The target is the Pam3 cyanophage baseplate plug protein, a gp18 domain-containing protein, and the binder is a nanobody.

Target sequence: MTTKTLSLPSSYSYFTFQSSLGSNAYTFSFRWLTRFSYYVVSLYDSSGTPVFQGRGLHPGMDLLSGLQLGLGRLYLVGEPATVANLGMTNVLTWEY

Starting nanobody: EVQLVESGGGLVQAGGSLRLSCVASGITISDRAMAWYRQPPGNERDWVATIVDSKTYYADSVKGRFTVSRDNAKNTLYLQMNSLEPEDTATYYCWDYGRRIWGQGTLVTVSS

Predicted structure:
Amino acid sequence: MTTKTLSLPSSYSYFTFQSSLGSNAYTFSFRWLTRFSYYVVSLYDSSGTPVFQGRGLHPGMDLLSGLQLGLGRLYLVGEPATVANLGMTNVLTWEY
Amino acid sequence: EVQLVESGGGLVQAGGSLRLSCVASGITISDRAMAWYRQPPGNERDWVATIVDSKTYYADSVKGRFTVSRDNAKNTLYLQMNSLEPEDTATYYCWDYGRRIWGQGTLVTVSS
């Protein structure tokens, strides 16, 4: 079992970036839902096809759950995310 | 069966130090994302510190006073707590993010 971390920016209510999970590149999209006080995450493959859309970002909750992609688990560790603390007191973790 | 067992809590004077231990069984803790949480009396559990990929993260209220570490040979997660304040009084819990399991907790009481 291997654990890697992905850096996230703070102070943005919405942002995207590209990163690899294994040998494949993906586009990550993060959006803060002010009414509900958490981020949702969407993931797109290199073709722009959604892998998943609008999954909640909560500590210990696997964003890849149920998709059977063989990529392991992807989840936040640390403090529950806010716009101010994202990537500072928490980190996105990929376990494969 | 996976279990986490905390120990090392007790009564300590303000300004004192304690080291908490969390012994894991049924899993190997190396390379795992793990954390300490605390639950003050009558309150919700609050995040304290996390260790992942040899990096450590701390709540602002404990930064500079608390240190999380692990000893892979002993399969044990530690929390070194220095300069303790009465506001640190809580039951401290060990947490494994991957399995989403808690330990049973160890009580720390800091008297003024």

Residues are numbered sequentially along each chain, not by an antibody scheme. Both the structures and the changes in binding described here were computed; none was measured.

The first mutant carried Y57→M in CDR2, with the starting design as the reference. Predicted affinity stayed about the same. The binder's Y57 had packed against the target's V91, a strand residue. M57 reached that residue too, and also lay against T89 and N90 of the target. Methionine is flexible and nonpolar, so it could plausibly replace the tyrosine ring's contact without a net gain. The reference kept Y57.

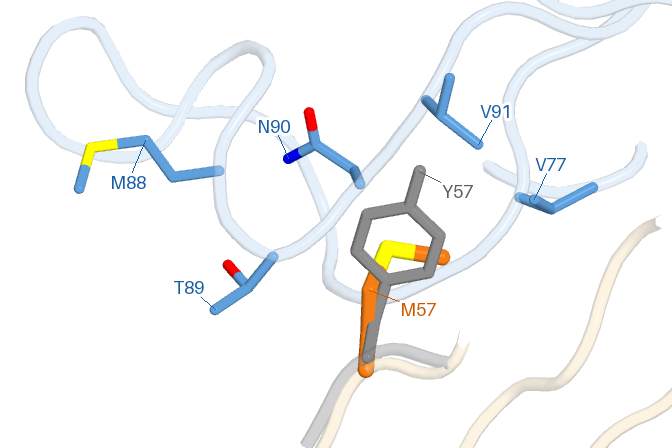
Y57→M, with the old side chain in gray, the new one in orange and the target's V77, M88, T89, N90 and V91 in blue. Each close-up shows one of several predicted models, with close polar atoms joined by dashes; some don't hold up in repeat predictions, and the text doesn't count them.

The next mutant changed the neighboring CDR2 residue, T56→E. Incorporating this edit was predicted to reduce affinity. T56 had no lasting contact with the target, so no interaction was there to be lost, and the model gave no dependable placement for the mutant. The edit puts a negative charge on the loop, but the contacts do not show why that should hurt. The reference was unchanged.

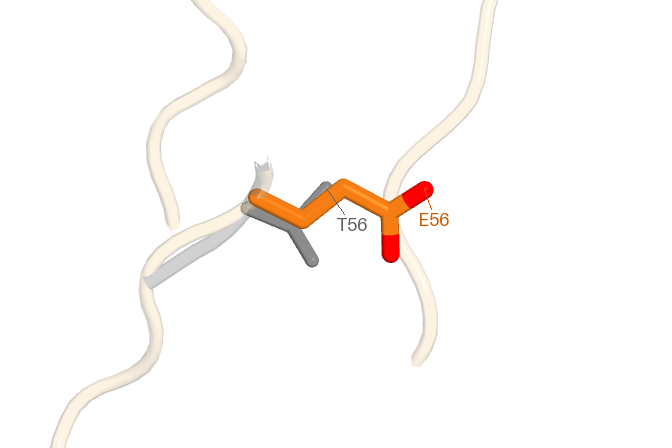
T56→E, with no target residue close enough to be drawn.

Two CDR2 edits came together in the next mutant, T50→D + D53→A. Against the reference, the pair likely lost on binding, and by a wide margin. T50 had packed on the target's V77, while D53 only grazed T3, K4 and T5. A charged aspartate is a poor partner for a nonpolar valine, which may be part of the problem. Because the edits were made together and the mutant had no reliable pose, the loss can't be assigned to either one. Neither was carried forward.

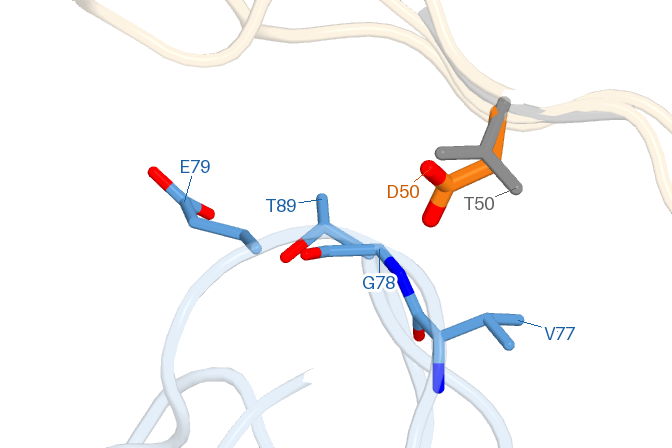
T50→D laid onto the earlier design's pose, near the target's V77, G78, E79 and T89.

Another double mutant joined CDR1 to CDR3: A33→I + Y97→I. Its predicted engagement of the target waned sharply. In the reference, the binder's A33 lightly touched Y75 and V77 on the target. Y97 packed on the same two residues, and its side chain hydrogen-bonded to the backbone of the target's G78. Isoleucine cannot make that hydrogen bond, a likely cost at 97, but the bulkier residue at 33 may have contributed as well. The reference stayed as it was.

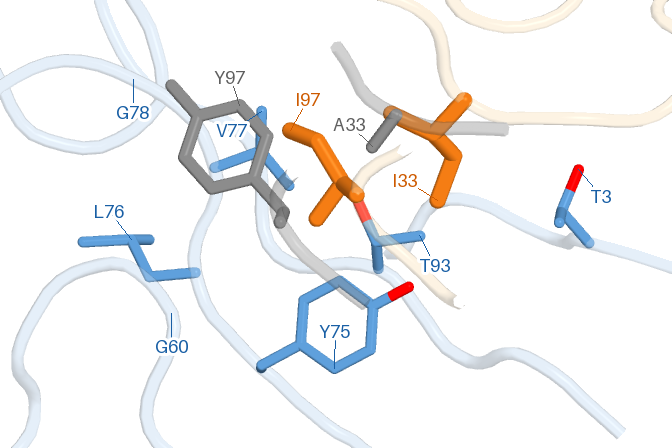
Y97→I and A33→I, with the target's T3, G60, Y75, L76, V77, G78 and T93.

A33→Y then tested the CDR1 position alone. As far as binding the target goes, the edit was predicted to be strongly detrimental. The small alanine had sat lightly against the target's Y75 and V77, and with tyrosine there the model no longer settled on a trustworthy arrangement. The simplest inference is that a large aromatic side chain is too big for this spot. A33 was retained.

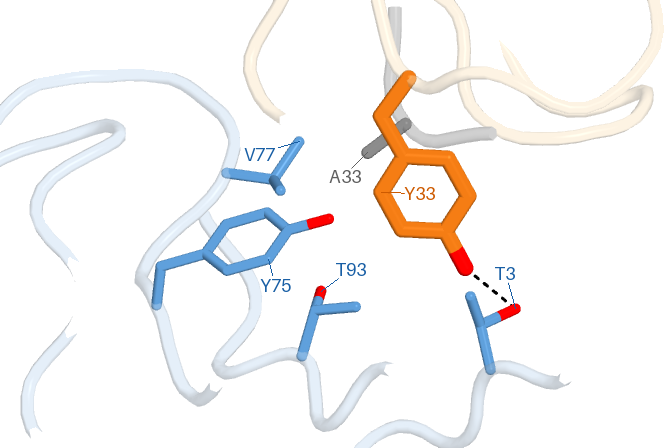
A33→Y, with the target's T3, Y75, V77 and T93.

A33→F placed a similar ring at the same position, without the hydroxyl. With this edit, the modelled complex seemed much more loosely bound. Again, the light contacts of A33 with the target's Y75 and V77 gave way to an uncertain pose. Since phenylalanine lacks tyrosine's polar group, size looks like a better explanation than polarity for both results. The reference still had alanine here.

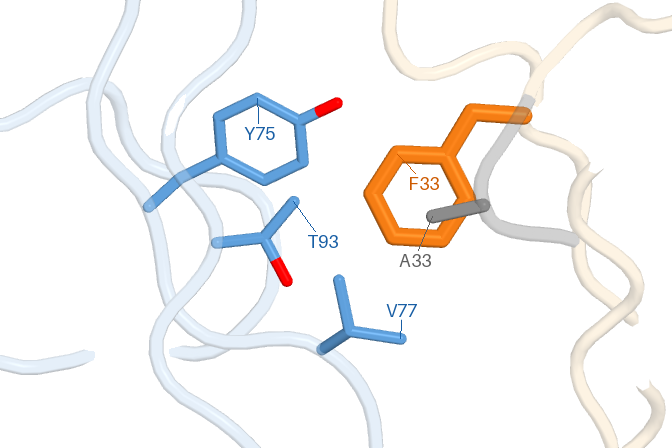
A33→F, with the target's Y75, V77 and T93.

The following mutant combined Y57→M with G98→R, in CDR2 and CDR3. Predicted affinity went up strongly, and this double mutant became the new reference. G98 had offered only a backbone hydrogen bond to the target's R73. R98 packed on M1 and R73 and formed a salt bridge with E95, which probably outweighed the like charge of nearby R73. M57 packed on V77, T89 and N90, and the binder's Y97 gained contact with P59. In exchange, D31 lost its backbone hydrogen bond to T3, R32 its packing on M1, and T50 its packing on V77. Y57→M alone had made little difference, so the gain points to R98, though the two edits may also help each other.

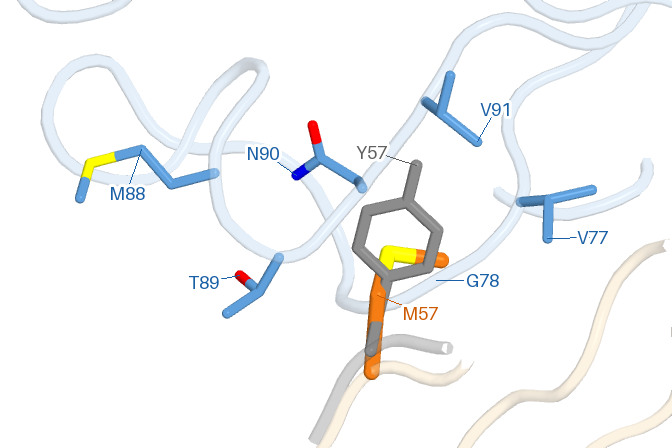
Y57→M, with the target's V77, G78, M88, T89, N90 and V91.

On this new background, D31→N removed a negative charge from CDR1. Incorporating it was not predicted to alter affinity appreciably. D31 only brushed the target's M1, T3 and E95, and N31 kept just a slight touch on T3. With so little contact at stake, losing the charge would be expected to matter little. D31 remained in the reference.

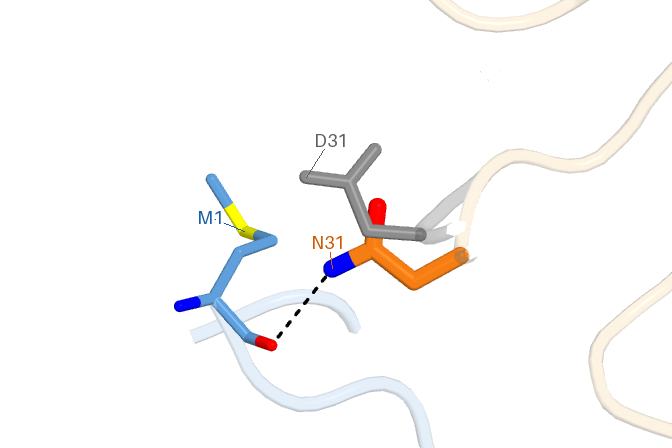
D31→N, with the target's M1.

A33→L returned to the CDR1 position, where alanine now packed on the target's V77. Against the reference, this edit likely lost on binding by a large margin. Leucine is nonpolar, as suits a valine neighbor, yet no dependable pose emerged. It is also considerably larger than alanine, so crowding is again the plausible reason. The edit was set aside.

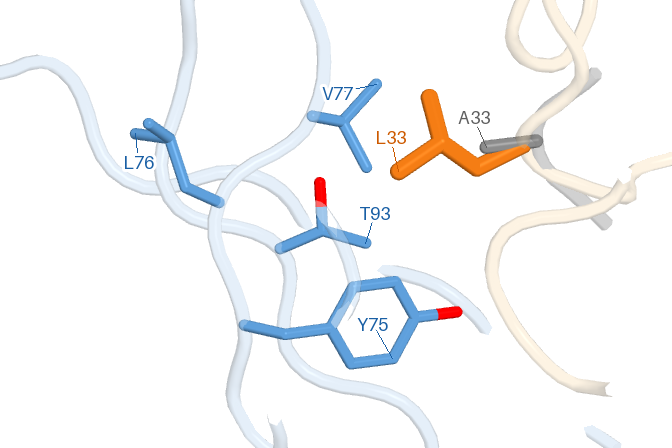
A33→L laid onto the earlier design's pose, near the target's Y75, L76, V77 and T93.

In CDR3, R100→Y replaced a long, positively charged side chain with an aromatic one. Predicted engagement of the target waned sharply. R100 had packed on the target's G60 and M61. Y100 kept G60, adding a side-chain hydrogen bond to its backbone, but lost M61. Elsewhere T50 regained V77, while K55 and M57 both picked up V91. On paper that is a fair exchange, so the contacts do not account for such a large drop. R100 stayed.

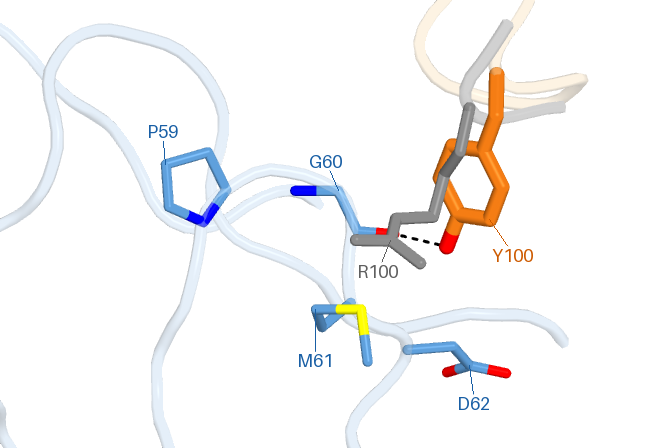
R100→Y, with the target's P59, G60, M61 and D62.

R100→D reversed the charge at the same position. As far as binding the target goes, the edit was predicted to be detrimental. D100 made no lasting contact with the target, giving up both G60 and M61, probably because its side chain is much shorter. New packing by the binder's D31 on M1, T50 on V77 and M57 on V91 did not make up the difference. The reference again kept R100.

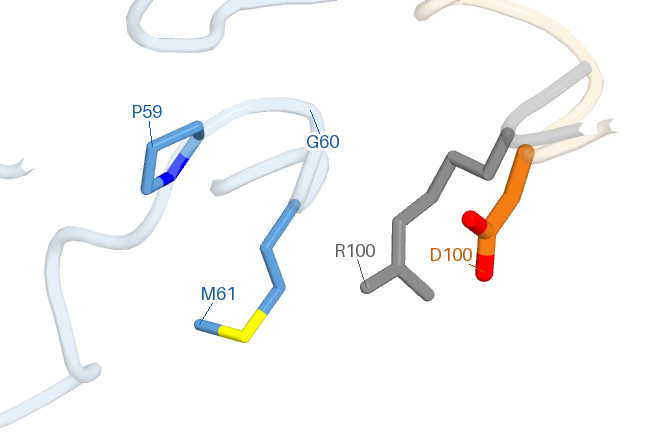
R100→D, with the target's P59, G60 and M61.

A33→P brought a compact, rigid residue to CDR1. With this edit, the modelled complex seemed more tightly bound, and the mutant became the new reference. Where A33 had packed on the target's V77 alone, P33 packed on both Y75 and V77. The framework residue W47 also gained P80, while M57 lost N90. Proline probably adds some nonpolar surface without the bulk of leucine or an aromatic ring.

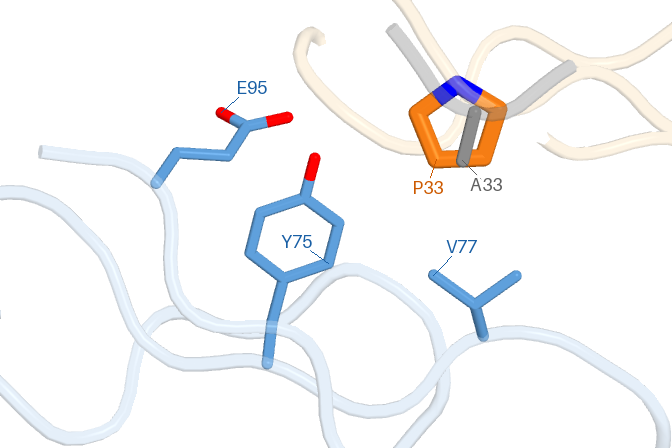
A33→P, with the target's Y75, V77 and E95.

The next mutant paired V52→F in CDR2 with Y97→F in CDR3. Predicted affinity went down sharply. F52 kept V77 and added T3 and T93 on the target, so that side gained contacts. F97 still packed on P59, G60 and V77 and now on G78, but it lost Y75 and the side-chain hydrogen bond to the backbone of G78. Losing the tyrosine hydroxyl is a likely contributor, though the larger ring at 52 can't be cleared of blame. Neither edit was kept.

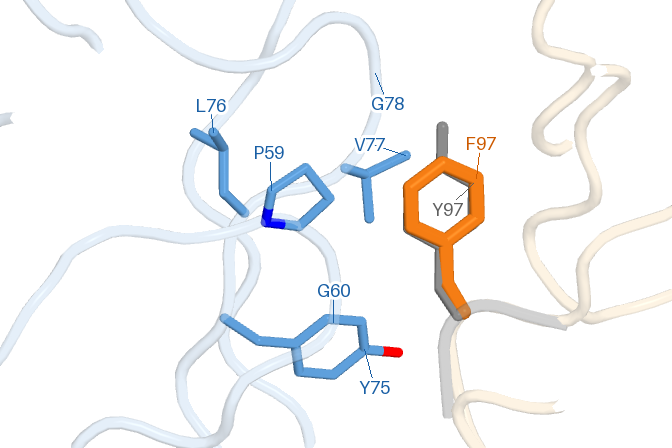
Y97→F, with the target's P59, G60, Y75, L76, V77 and G78.

V52→L made a smaller change at the same CDR2 position. Incorporating it was predicted to boost affinity, and the mutant took over as the reference. Both valine and leucine packed on the target's V77, so the contact partners alone don't explain the gain. Leucine's slightly larger nonpolar side chain may simply cover that valine better.

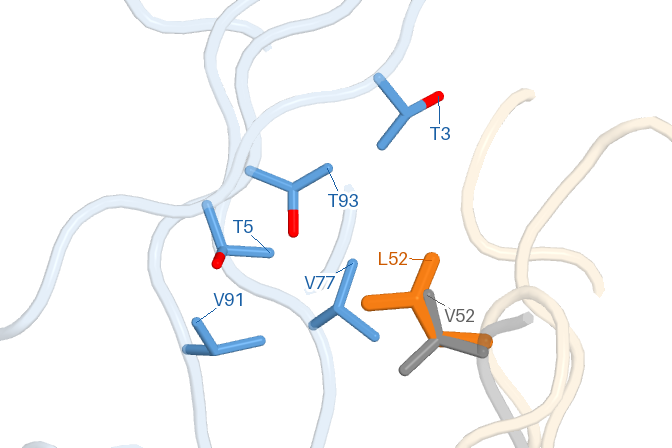
V52→L, with the target's T3, T5, V77, V91 and T93.

R98→Y tested the CDR3 arginine by replacing it with an aromatic residue. Against the reference, the edit likely lost on binding. R98 had packed on the target's M1 and R73 and paired with E95 in a salt bridge. Y98 still packed on R73 and E95, and its backbone hydrogen-bonded to R73, but M1 and the salt bridge were gone, as was P33's packing on Y75. An uncharged tyrosine cannot replace the charge pairing with E95, which probably explains much of the loss. R98 was kept.

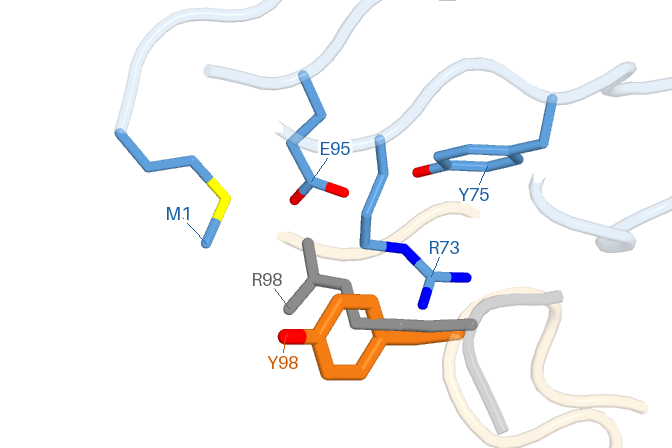
R98→Y, with the target's M1, R73, Y75 and E95.

D31→N + Y97→T came next, in CDR1 and CDR3. Predicted engagement of the target waned sharply, and no trustworthy pose was found. D31 had only skimmed M1, whereas Y97 packed on the target's P59, G60, Y75 and V77 and hydrogen-bonded to the backbone of G78. D31→N alone had been about even on an earlier reference, so suspicion falls on Y97→T. Threonine keeps a hydroxyl but lacks the ring that covered those residues. The reference did not change.

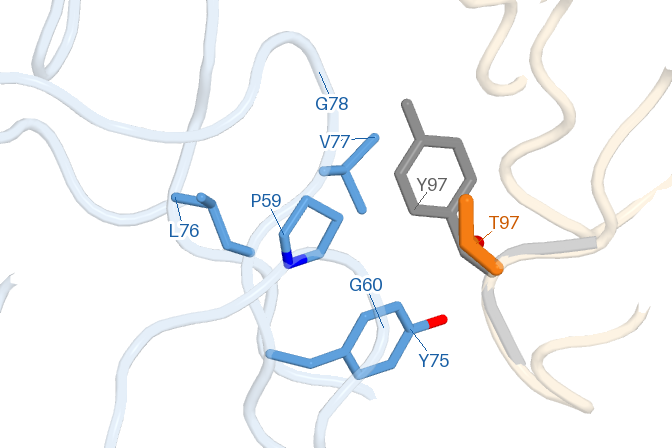
Y97→T laid onto the earlier design's pose, near the target's P59, G60, Y75, L76, V77 and G78.

Y58→N replaced an aromatic residue at the edge of CDR2. As far as binding the target goes, the edit was predicted to be roughly neutral. Both Y58 and N58 made only slight contact with the target's T89. The ring evidently contributed little here, so its loss would be expected to cost little. Y58 remained.

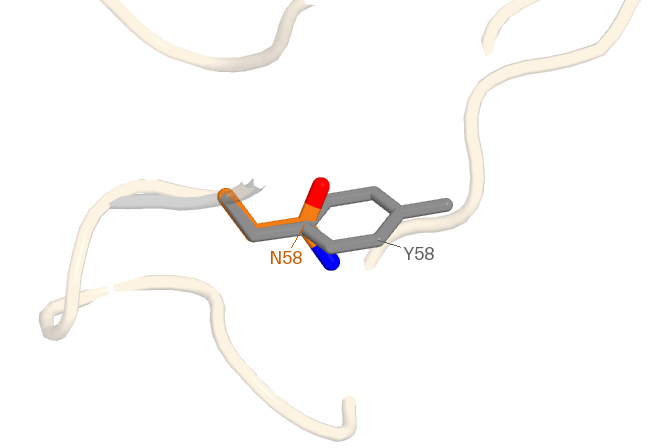
Y58→N, with no target residue close enough to be drawn.

Two CDR3 arginines changed at once in R98→D + R100→V. With these edits, the modelled complex seemed much more loosely bound. R98 had its salt bridge with the target's E95 and its packing on M1 and R73. R100 packed on G60 and M61, and its side chain hydrogen-bonded to the backbone of P59. An aspartate at 98 would face E95 with the same negative charge, a plausible source of trouble, but the shared loss and unreliable pose leave each edit's part unresolved. Both arginines stayed.

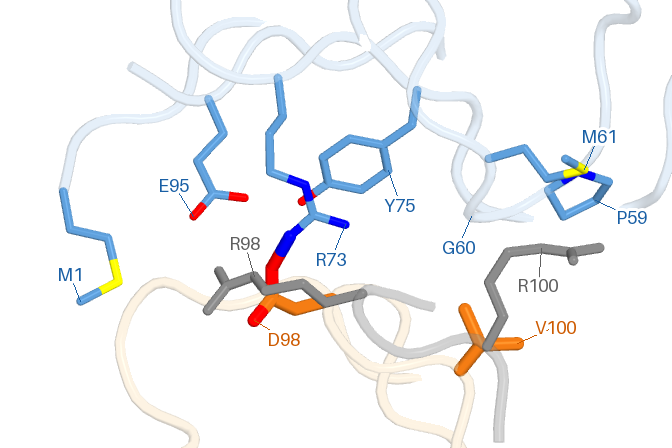
R98→D and R100→V, with the target's M1, P59, G60, M61, R73, Y75 and E95.

The last mutant, T50→A, trimmed a CDR2 side chain. Predicted affinity stayed about the same. T50 had packed on the target's G78, and A50 only skimmed it, while M57 gained N90 and Y97 gained packing on G78. The threonine's extra atoms probably matter little at this spot. T50 was kept.

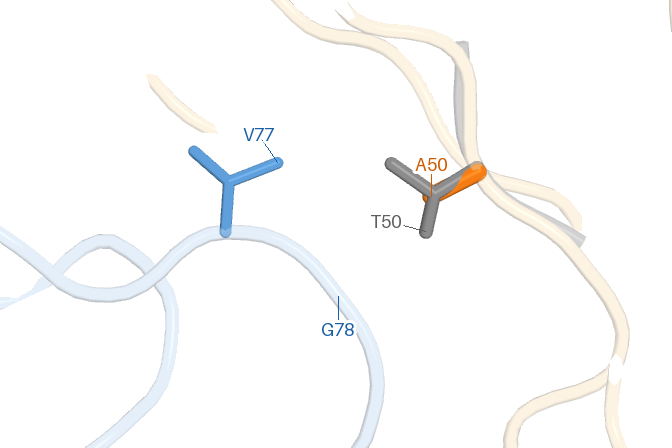
T50→A, with the target's V77 and G78.

The best design overall was therefore the V52→L mutant, which carried Y57→M, G98→R, A33→P and V52→L together. It was predicted to bind far better than the starting nanobody.

Final nanobody: EVQLVESGGGLVQAGGSLRLSCVASGITISDRPMAWYRQPPGNERDWVATILDSKTMYADSVKGRFTVSRDNAKNTLYLQMNSLEPEDTATYYCWDYRRRIWGQGTLVTVSS

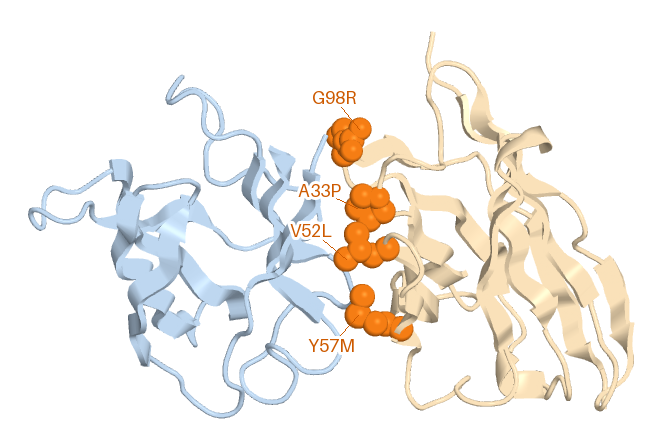
The whole final complex, with the target in pale blue, the binder in pale orange and the side chains that differ from the start as orange spheres.

For this target, the predictions favor a mostly nonpolar surface over the strand residues Y75 and V77, with charge pairing at its edge. Binder position 33 wants something compact: proline did best, while leucine, phenylalanine and tyrosine each fared far worse alone. Position 52, which also covers V77, favors leucine over valine. Phenylalanine there failed only alongside a change at 97, so its own effect is unknown.

Position 97 seems to want tyrosine, whose ring packs across P59, G60, Y75 and V77 while its hydroxyl reaches the backbone of G78. Isoleucine, phenylalanine and threonine all came with a second edit and all did far worse, so the case is strong but not isolated. At 98, arginine is favored for its salt bridge with the target's E95, despite R73 nearby; tyrosine was worse, and aspartate failed in a pair. At 100, arginine is also the safest choice, since tyrosine and aspartate each lost ground, though the contacts explain the tyrosine result poorly.

Other positions are more forgiving. Tyrosine and methionine were about equal at 57, as were threonine and alanine at 50, aspartate and asparagine at 31, and tyrosine and asparagine at 58. W47 packs on G78, E79, P80 and T89 in the final model, but it was never varied. What the predictions advise against is bulk at 33, loss of the tyrosine at 97, loss of the positive charge at 98, and a glutamate at 56, even though that residue touches nothing on the target.